# Minibinder design against reduced coenzyme F420:NADP oxidoreductase

Target, reduced coenzyme F420:NADP oxidoreductase: MTGITIIGAGSMGRAIGTRAVAAGRRIQLLDRDPDKARSLAVQLGGDILTGAVGDAPDGDIVVLAVPFESAKAVVRSYGDALAGRTIVDISNPVDFATFDSLVVPPGTSAAEIIADLAPDSASVVKAFNTTFAETLTEGKVAGQPLDVFIAGDDAEAKRAVANLVEEMGLRPIDVGPLRRAQELEGFQFLMMTLQADPAKQDFNWNTGLKILTPI

Starting minibinder: SAQALFKRKLAGLPNRRVYSIFKNQNFDIIAQMLKHRAEEKFRKRFGLTKEEYEIIKKVVEEVQEEMRQ

Modelled complex:
Amino acid sequence: MTGITIIGAGSMGRAIGTRAVAAGRRIQLLDRDPDKARSLAVQLGGDILTGAVGDAPDGDIVVLAVPFESAKAVVRSYGDALAGRTIVDISNPVDFATFDSLVVPPGTSAAEIIADLAPDSASVVKAFNTTFAETLTEGKVAGQPLDVFIAGDDAEAKRAVANLVEEMGLRPIDVGPLRRAQELEGFQFLMMTLQADPAKQDFNWNTGLKILTPI
Amino acid sequence: SAQALFKRKLAGLPNRRVYSIFKNQNFDIIAQMLKHRAEEKFRKRFGLTKEEYEIIKKVVEEVQEEMRQ
């Protein structure tokens, strides 16, 4: 069974770790503070090895469960240690100072910027950016499994992430090439503006995206 | 979890207006806004007095500190 490396022991690292334990995956959990990674691993249970950011990744899938600026720094720092691996970008590059735009310019995305920083042989996949951490931990919204939209340019890397998503009890949806991350990041920002609007009390942090099909 | 702790701390606030404004908000979003956004812009977005701003700021700091332990 392919192991995974989760970088970041924050809310999304917890959520992805929870789903990965449910999937029965061997997990390497890294954080800048290795005591934080160890504490989270105890809470999660399962087959988890812990360490610090900078430790060599063990997993074929490396999840960057950190904010966009940190994800760039991590990829730069690891360099060729990421060669041949699938890198999962979960970030939403929101400009929190204004909360009115993304920090990336039109025509690109956080995922594409991270891909430009990664070794040529690494494959960047956009996934998990369209859920809130609590919803992902639960794995459901309105009694339905979450949809996880997957964008990337490498079919094998997307298949590996889709298999992981299915094992997590979620519904993977391949949305095509990595440039679709532009739409995924923008749509999740739209969702965040609904949740954060005090005038829209019916929309909350349990909101999820799901494609409903007839019959 | 940080979200559950946030909800619990908000529910315990004597200031019921701050509770009402933030009871359905996502902790991670609010924490990021507080980290990166000027006080005046944050206060304007949520319609807060300076006192109310200090209350929510303290709640977020307490959640962050307790999650480190």
């Amino acid at each position: 069974m392919t192991g995974i490396t989760i970088i970041g022991a924050g809310s999304m690292g917890r959520a992805i770790g929870t789903r990965a334990v449910a999937a029965g995956r061997r997990i390497q959990l890294l954080d800048r503070d290795p005591d934080k990674a160890r504490s989270l691993a105890v809470q999660l249970g399962g087959d988890i090895l812990t360490g610090a950011v900078g430790d060599a990744p063990d997993g074929d899938i490396v999840v960057l469960a950190v904010p966009f600026e940190s994800a760039k720094a991590v990829v730069r720092s690891y360099g060729d240690a990421l060669a041949g691996r699938t890198i999962v970008d979960i970030s939403n590059p929101v400009d929190f100072a204004t909360f009115d735009s993304l920090v990336v310019p039109p025509g690109t995305s956080a995922a594409e910027i991270i891909a430009d920083l990664a070794p040529d042989s690494a494959s960047v996949v956009k996934a998990f950016n369209t859920t809130f951490a609590e919803t992902l931990t639960e794995g459901k919204v309105a009694g339905q499994p979450l949809d996880v939209f997957i964008a990337g340019d490498d079919a094998e890397a997307k298949r590996a992430v889709a298999n992981l998503v299915e094992e997590m009890g979620l519904r993977p949806i391949d949305v095509g090439p990595l440039r679709r991350a532009q739409e995924l990041e923008g749509f999740q920002f739209l969702m965040m503006t609904l949740q954060a609007d005090p005038a829209k009390q019916d929309f909350n942090w349990n909101t999820g995206l799901k494609i409903l099909t007839p019959i | 979890s940080a979200q559950a702790l946030f909800k619990r701390k908000l529910a315990g606030l004597p200031n019921r207006r701050v509770y009402s404004i933030f009871k359905n908000q996502n902790f991670d979003i609010i924490a990021q806004m507080l980290k990166h956004r000027a006080e005046e812009k944050f206060r304007k977005r949520f319609g807060l007095t300076k006192e109310e701003y200090e209350i929510i700021k303290k709640v977020v700091e307490e959640v962050q500190e307790e999650m480190r332990q």

All structures and binding effects described here were computed, and none was measured.

## Helix 3 and the target's F96 loop

In round 1, the Q32T variant was predicted to bind much less tightly than the baseline, then the starting design. The binder's Q32, in helix 3, had rested against the target's F96, and with threonine the complex could not be modelled reliably. Threonine is shorter, and its branch near the backbone suits helices poorly, so reach or helix stability may have suffered.

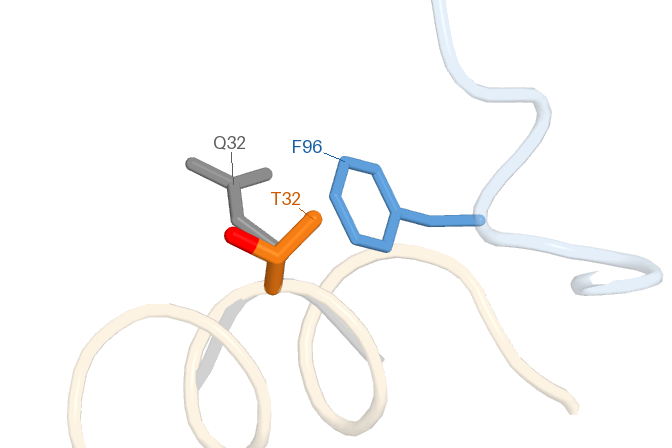
Q32T overlaid on the baseline pose near the target's F96, with the old side chain gray, the new one orange and target residues blue. Dashes in these pictures mark polar contacts in a single prediction; the discussion ignores those that don't recur across predictions.

Round 2, R37Y/M67D, was a predicted wash against the baseline, and neither replacement was kept. The binder's loop residue R37 had packed on the target's A97 and T98 and hydrogen-bonded to their backbone. Tyrosine kept the T98 bond and spread across F96 to F99. In helix 5, D67 formed a salt bridge with the target's R14, which methionine had only grazed. The extra contacts brought no net benefit.

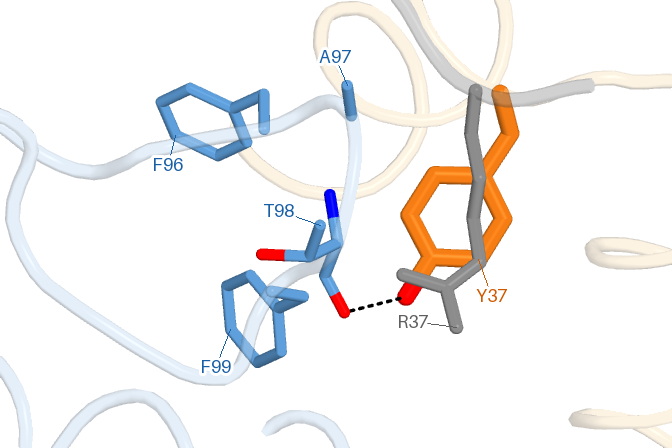
R37Y beside the target's F96, A97, T98 and F99.

Round 3's Q32I was expected to be a far weaker binder than the baseline. Glutamine's contact with the target's F96 gave way to an uncertain binding position. Hydrophobicity alone apparently did not satisfy this site, and isoleucine branches just where threonine does.

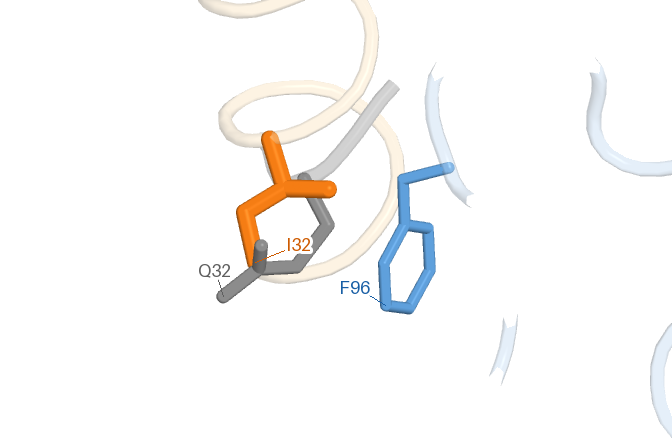
Q32I near the target's F96.

Introduced in round 4, Q32D sharply loosened predicted binding relative to the baseline, again leaving no dependable arrangement. Aspartate is short and charged, with little nonpolar surface to offer the target's F96 ring. Q32 stayed.

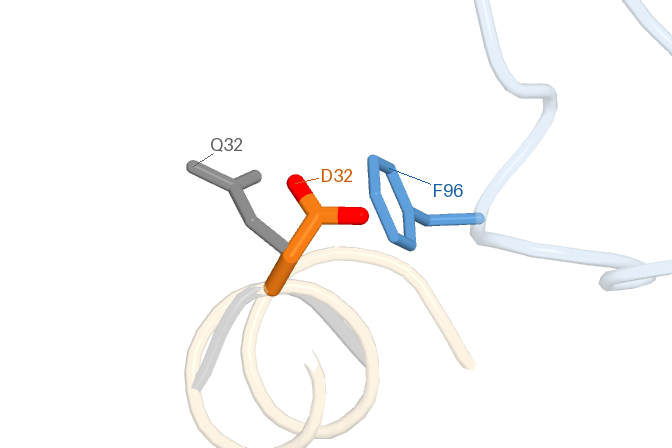
Q32D overlaid on the baseline pose near the target's F96.

## Helix 3 and the loop leading into it

The Q25S/I29M complex of round 5 was probably less tight than the baseline in the predictions. In the binder's loop, Q25 had lain against the target's A196, whereas serine only brushed Q195 and W205. In helix 3, I29 had sat on the target's hydrophobic F99, F132 and M192, while methionine gave up F132 and reached Q195 and A196. Either shift could have cost something, and both replacements were dropped.

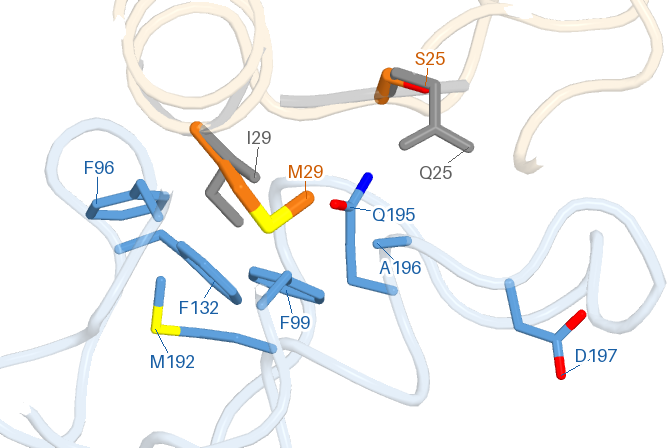
Q25S/I29M with the target's F99, F132, M192, Q195 and A196.

For round 6's D28R/Q32V, the computed outcome was a large loss against the baseline, with no trustworthy placement of the binder. The pair reversed the charge of a helix 3 residue that had hydrogen-bonded to the target's S11 and put another branched side chain opposite F96. Given the earlier rounds, valine might have been enough, so the cost of D28R remained unknown.

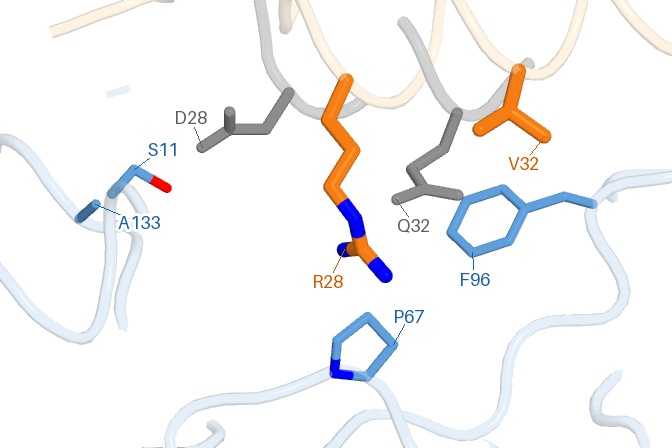
D28R/Q32V near the target's S11, P67, F96 and A133.

Versus the baseline, round 7's Q25R was predicted to be about an equally good binder, and it was not adopted. Arginine traded packing on the target's A196 for hydrogen bonds to the backbone of Q195, D197, K200 and F203. The cost of ordering and desolvating a long, charged side chain may have offset those bonds.

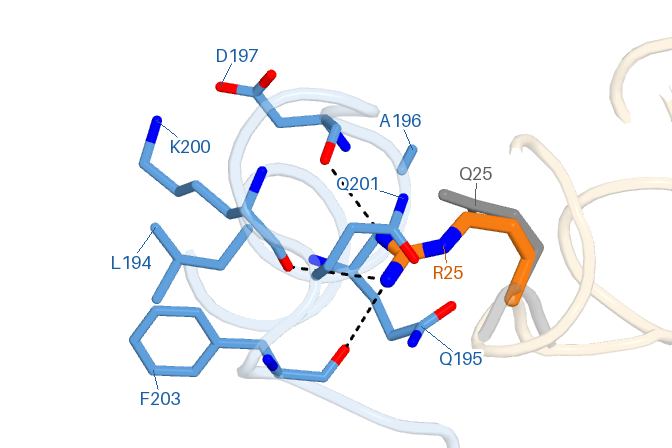
Q25R among the target's Q195, A196, D197, K200 and F203.

N24D, in round 8, loosened modelled binding compared with the baseline and was discarded. The backbone of the binder's N24 had hydrogen-bonded to the target's Q195, but D24 lost that link and lay against N204. The two side chains are nearly the same shape, so the new charge or the missing amide donor may have unsettled the loop.

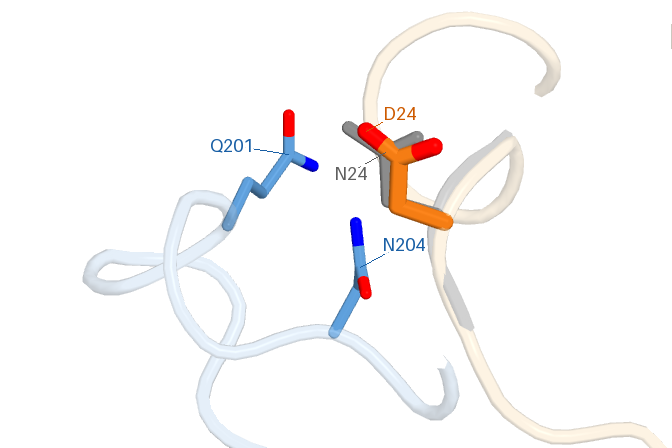
N24D beside the target's Q201 and N204.

In round 9, the Q32R complex was computed to be less tight than the baseline, though the drop was smaller than with the earlier replacements there. Arginine still packed on the target's F96 and also reached its P67, but the binder's N24 lost its backbone bond to Q195. A long, unbranched stem may preserve part of what glutamine provides. Q32 was retained.

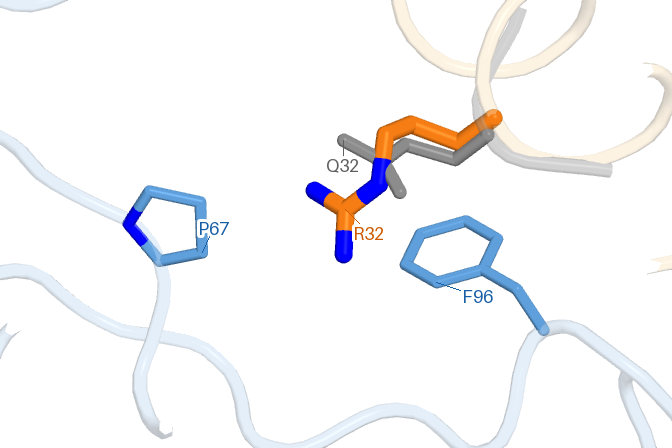
Q32R with the target's P67 and F96.

## Helix 1 and the target's W205

Round 10's K7V was a predicted gain over the baseline and took its place. Both lysine and valine packed from helix 1 onto the target's W205, but valine is compact and uncharged, which may suit the indole ring better. Elsewhere, the binder's Q25 and R45 gained hydrogen bonds to the backbone of the target's Q195 and A196, respectively, while Q3 came away from E134. Some of the benefit may therefore have come from a resettled interface.

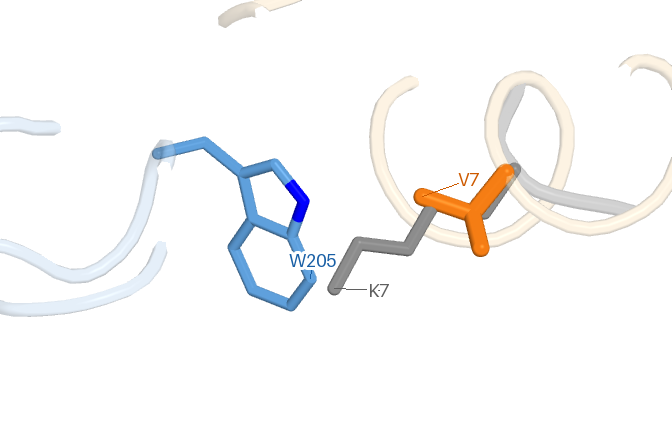
K7V beside the target's W205.

## Helix 3 and its flanking loops

Round 11's Q25N/Q32E was expected to be a much weaker binder than the baseline, which now carried V7. Q25 had contacted the target's Q195 and A196, and Q32 its F96, but the variant had no credible bound structure. Glutamate matches glutamine's length, so negative charge near F96 was a plausible culprit, although the pair could not establish that.

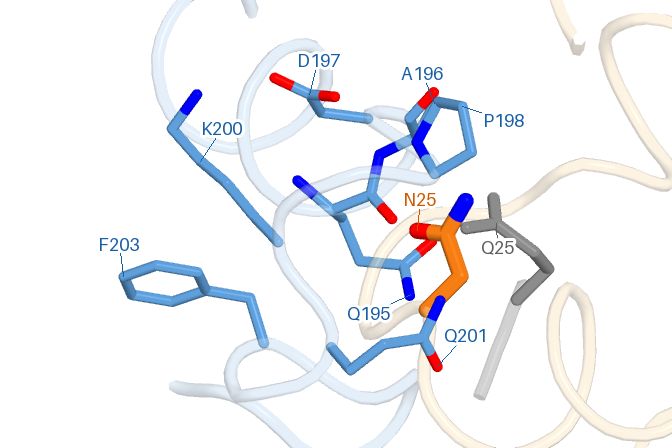
Q25N/Q32E overlaid on the baseline pose, showing position 25 near the target's Q195, A196 and P198.

Built into the baseline in round 12, Q25N/R37M tightened predicted binding, and both replacements were carried forward. N25 kept the hydrogen bond to the target's Q195 backbone but stopped packing on A196. M37 gave up arginine's bonds to the A97 and T98 backbone and packed on both residues, perhaps fitting there without the burden of a charge. The binder's Q3 returned to the target's E134, and R45 lost its bond to A196. Neither replacement could claim the gain alone, but the result cast more suspicion on Q32E in round 11.

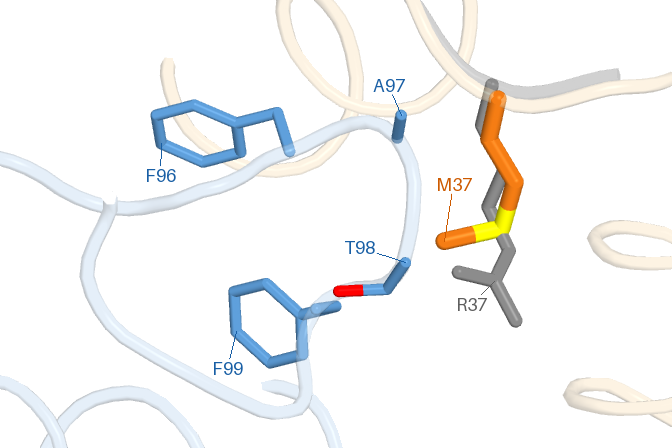
R37M beside the target's F96, A97, T98 and F99.

The round 13 complex, with N24D/I29M, was predicted to be far less tight than the baseline. D24 kept its contacts with the target's Q195 and N204 but lost asparagine's hydrogen bonds to Q201. M29 left F99 and F132, holding M192 and adding Q195. The binder's V7 also slipped off W205, and N25 and N26 lost their bonds to Q195. The disturbance seemed to spread across the interface, and the pair was rejected.

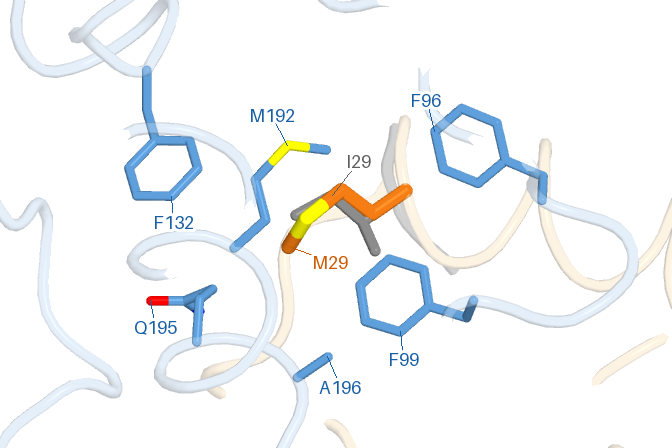
I29M with the target's F99, F132, M192 and Q195.

## Helix 4 and the target's F99

The computed outcome for round 14's K41L/R45F was a gain, making it the new baseline. In helix 4, K41 had packed on the target's T98, while leucine made only glancing contact with A97 and T98. R45 had packed on F99 and hydrogen-bonded to its backbone, whereas phenylalanine lay against both F99 and A196. The binder's M37 also reached F99. Better nonpolar packing plausibly outweighed the lost hydrogen bonds, which included those from the binder's N24 and N25 to Q195 and from N24 to the Q201 backbone. The two replacements' shares could not be separated.

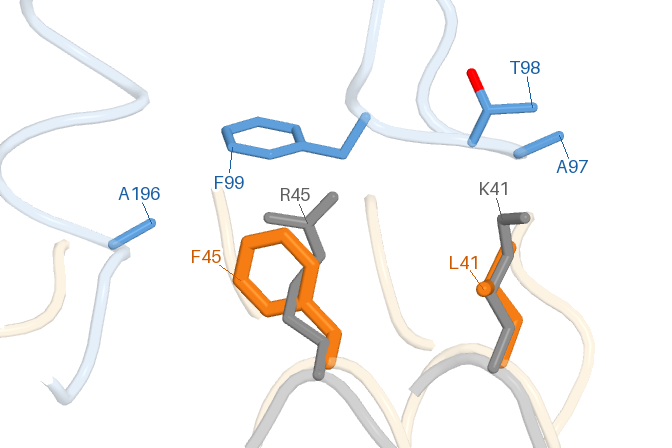
K41L/R45F with the target's A97, T98, F99 and A196.

Against that baseline, round 15's M37V/F45Y was predicted to be a far weaker binder and was dropped. Methionine had covered the target's A97, T98 and F99, but the shorter valine merely skimmed F96 and A97. Y45 kept F99 and shifted from A196 to P198. The binder's N24 and N25 picked up hydrogen bonds to the target, yet these apparently could not compensate for thinner packing, the added hydroxyl, or both.

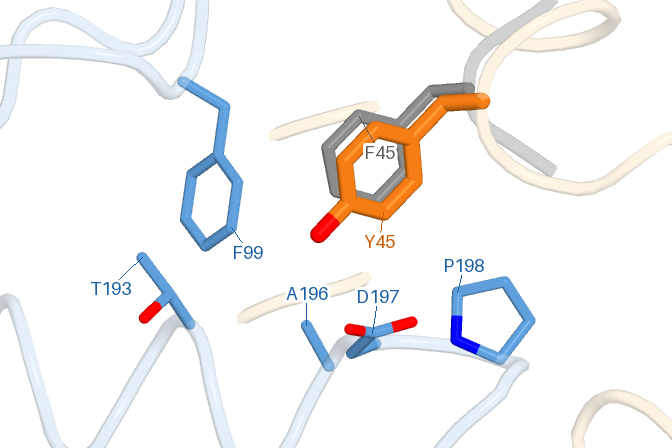
F45Y with the target's F99, A196 and P198.

## Around the target's M192 and A196

In round 16, N25E/I29W greatly loosened predicted binding relative to the baseline, and no convincing complex emerged. The binder's N25 had only lightly contacted the target's Q195, A196 and W205, while I29 had nestled against F99 and M192. Tryptophan may have been too bulky for that space, though glutamate's charge near the target's backbone carbonyls could also have mattered. Neither was kept.

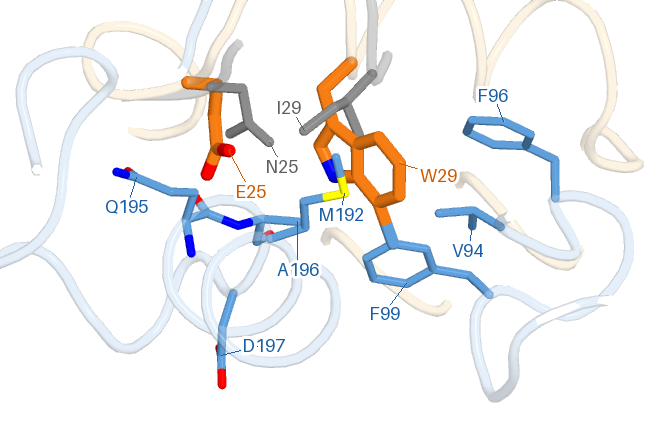
N25E/I29W with the target's F99, M192, Q195 and A196.

Round 17's I29L/F46W complex was modelled as less tight than the baseline, so I29 and F46 stayed. Leucine retained the target's F99 and M192, and tryptophan, in helix 4, retained P198. Both added contact with A196, while the binder's F45 lost it. Crowding around that alanine may have displaced a better-fitting side chain.

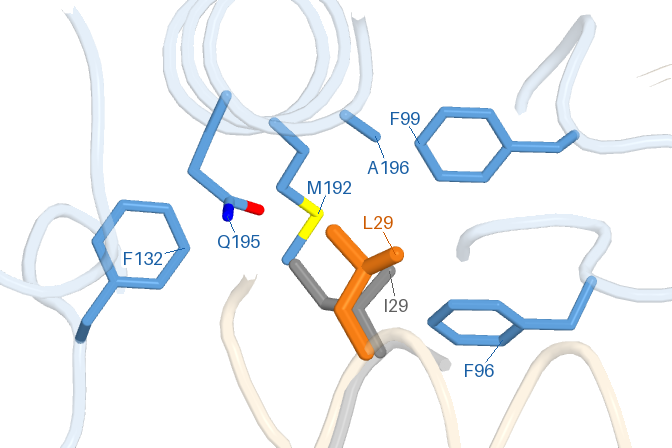
I29L with the target's F99, M192 and A196.

For N25Q in round 18, the predicted outcome against the baseline was a wash, and N25 remained. Glutamine turned light contacts into packing on the target's A196 and a hydrogen bond to its backbone. The binder's N24 regained bonds to Q195 and the Q201 backbone, and F45 reached P198. Meanwhile N24 lost its backbone pairing with W205, N26 its bond to Q195, and M37 its contact with F99. These exchanges seemed to cancel.

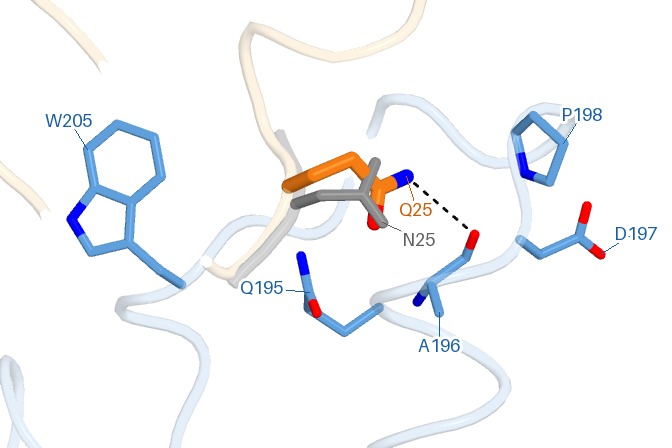
N25Q near the target's Q195, A196 and W205.

## The interface as a whole

The best design came from round 14 and carried K7V/Q25N/R37M/K41L/R45F. It was predicted to bind far better than the starting design, with a confidently modelled interface.

Its sequence: SAQALFVRKLAGLPNRRVYSIFKNNNFDIIAQMLKHMAEELFRKFFGLTKEEYEIIKKVVEEVQEEMRQ

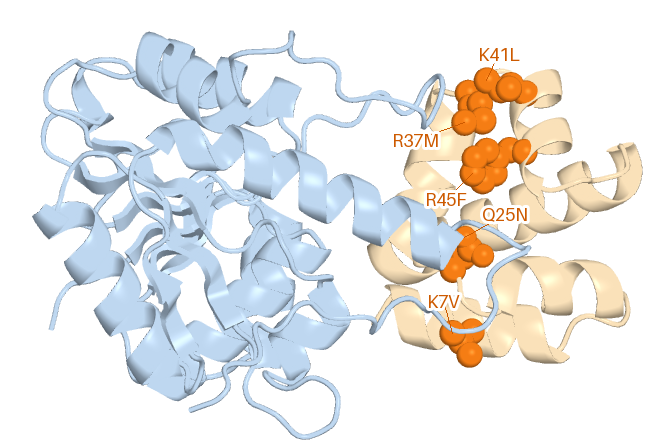
The whole final complex, with the target pale blue, the binder pale orange and side chains that differ from the start as orange spheres.

The predictions favored nonpolar coverage of the target's F96–F99 loop and the nearby M192, A196 and P198. On the binder, that meant I29, M33 and M37 on F99, with I29 also on M192, and phenylalanines at 45 and 46 on F99/A196 and P198, respectively. L41 accompanied F45 but had little direct contact. The target's F96 was met by H36 and Q32, whose long, neutral side chain outperformed every alternative tried.

At the target's W205, the predictions preferred compact V7 to lysine, with the binder's Q3 and N26 alongside. They also favored neutral N24, which hydrogen-bonded to Q201 and paired with the W205 backbone. The binder's S1 and D28 bonded to the target's E134 and S11, though neither was tested alone. Position 25 accommodated asparagine, glutamine or arginine.

The predictions argued against short, branched or charged residues at 32 and aspartate at 24. Every variant that replaced I29 looked weaker, as did M37V/F45Y, although all involved paired replacements. Extra hydrogen bonds or a salt bridge did not ensure a predicted gain, while each improvement included swapping a lysine or arginine for a nonpolar side chain.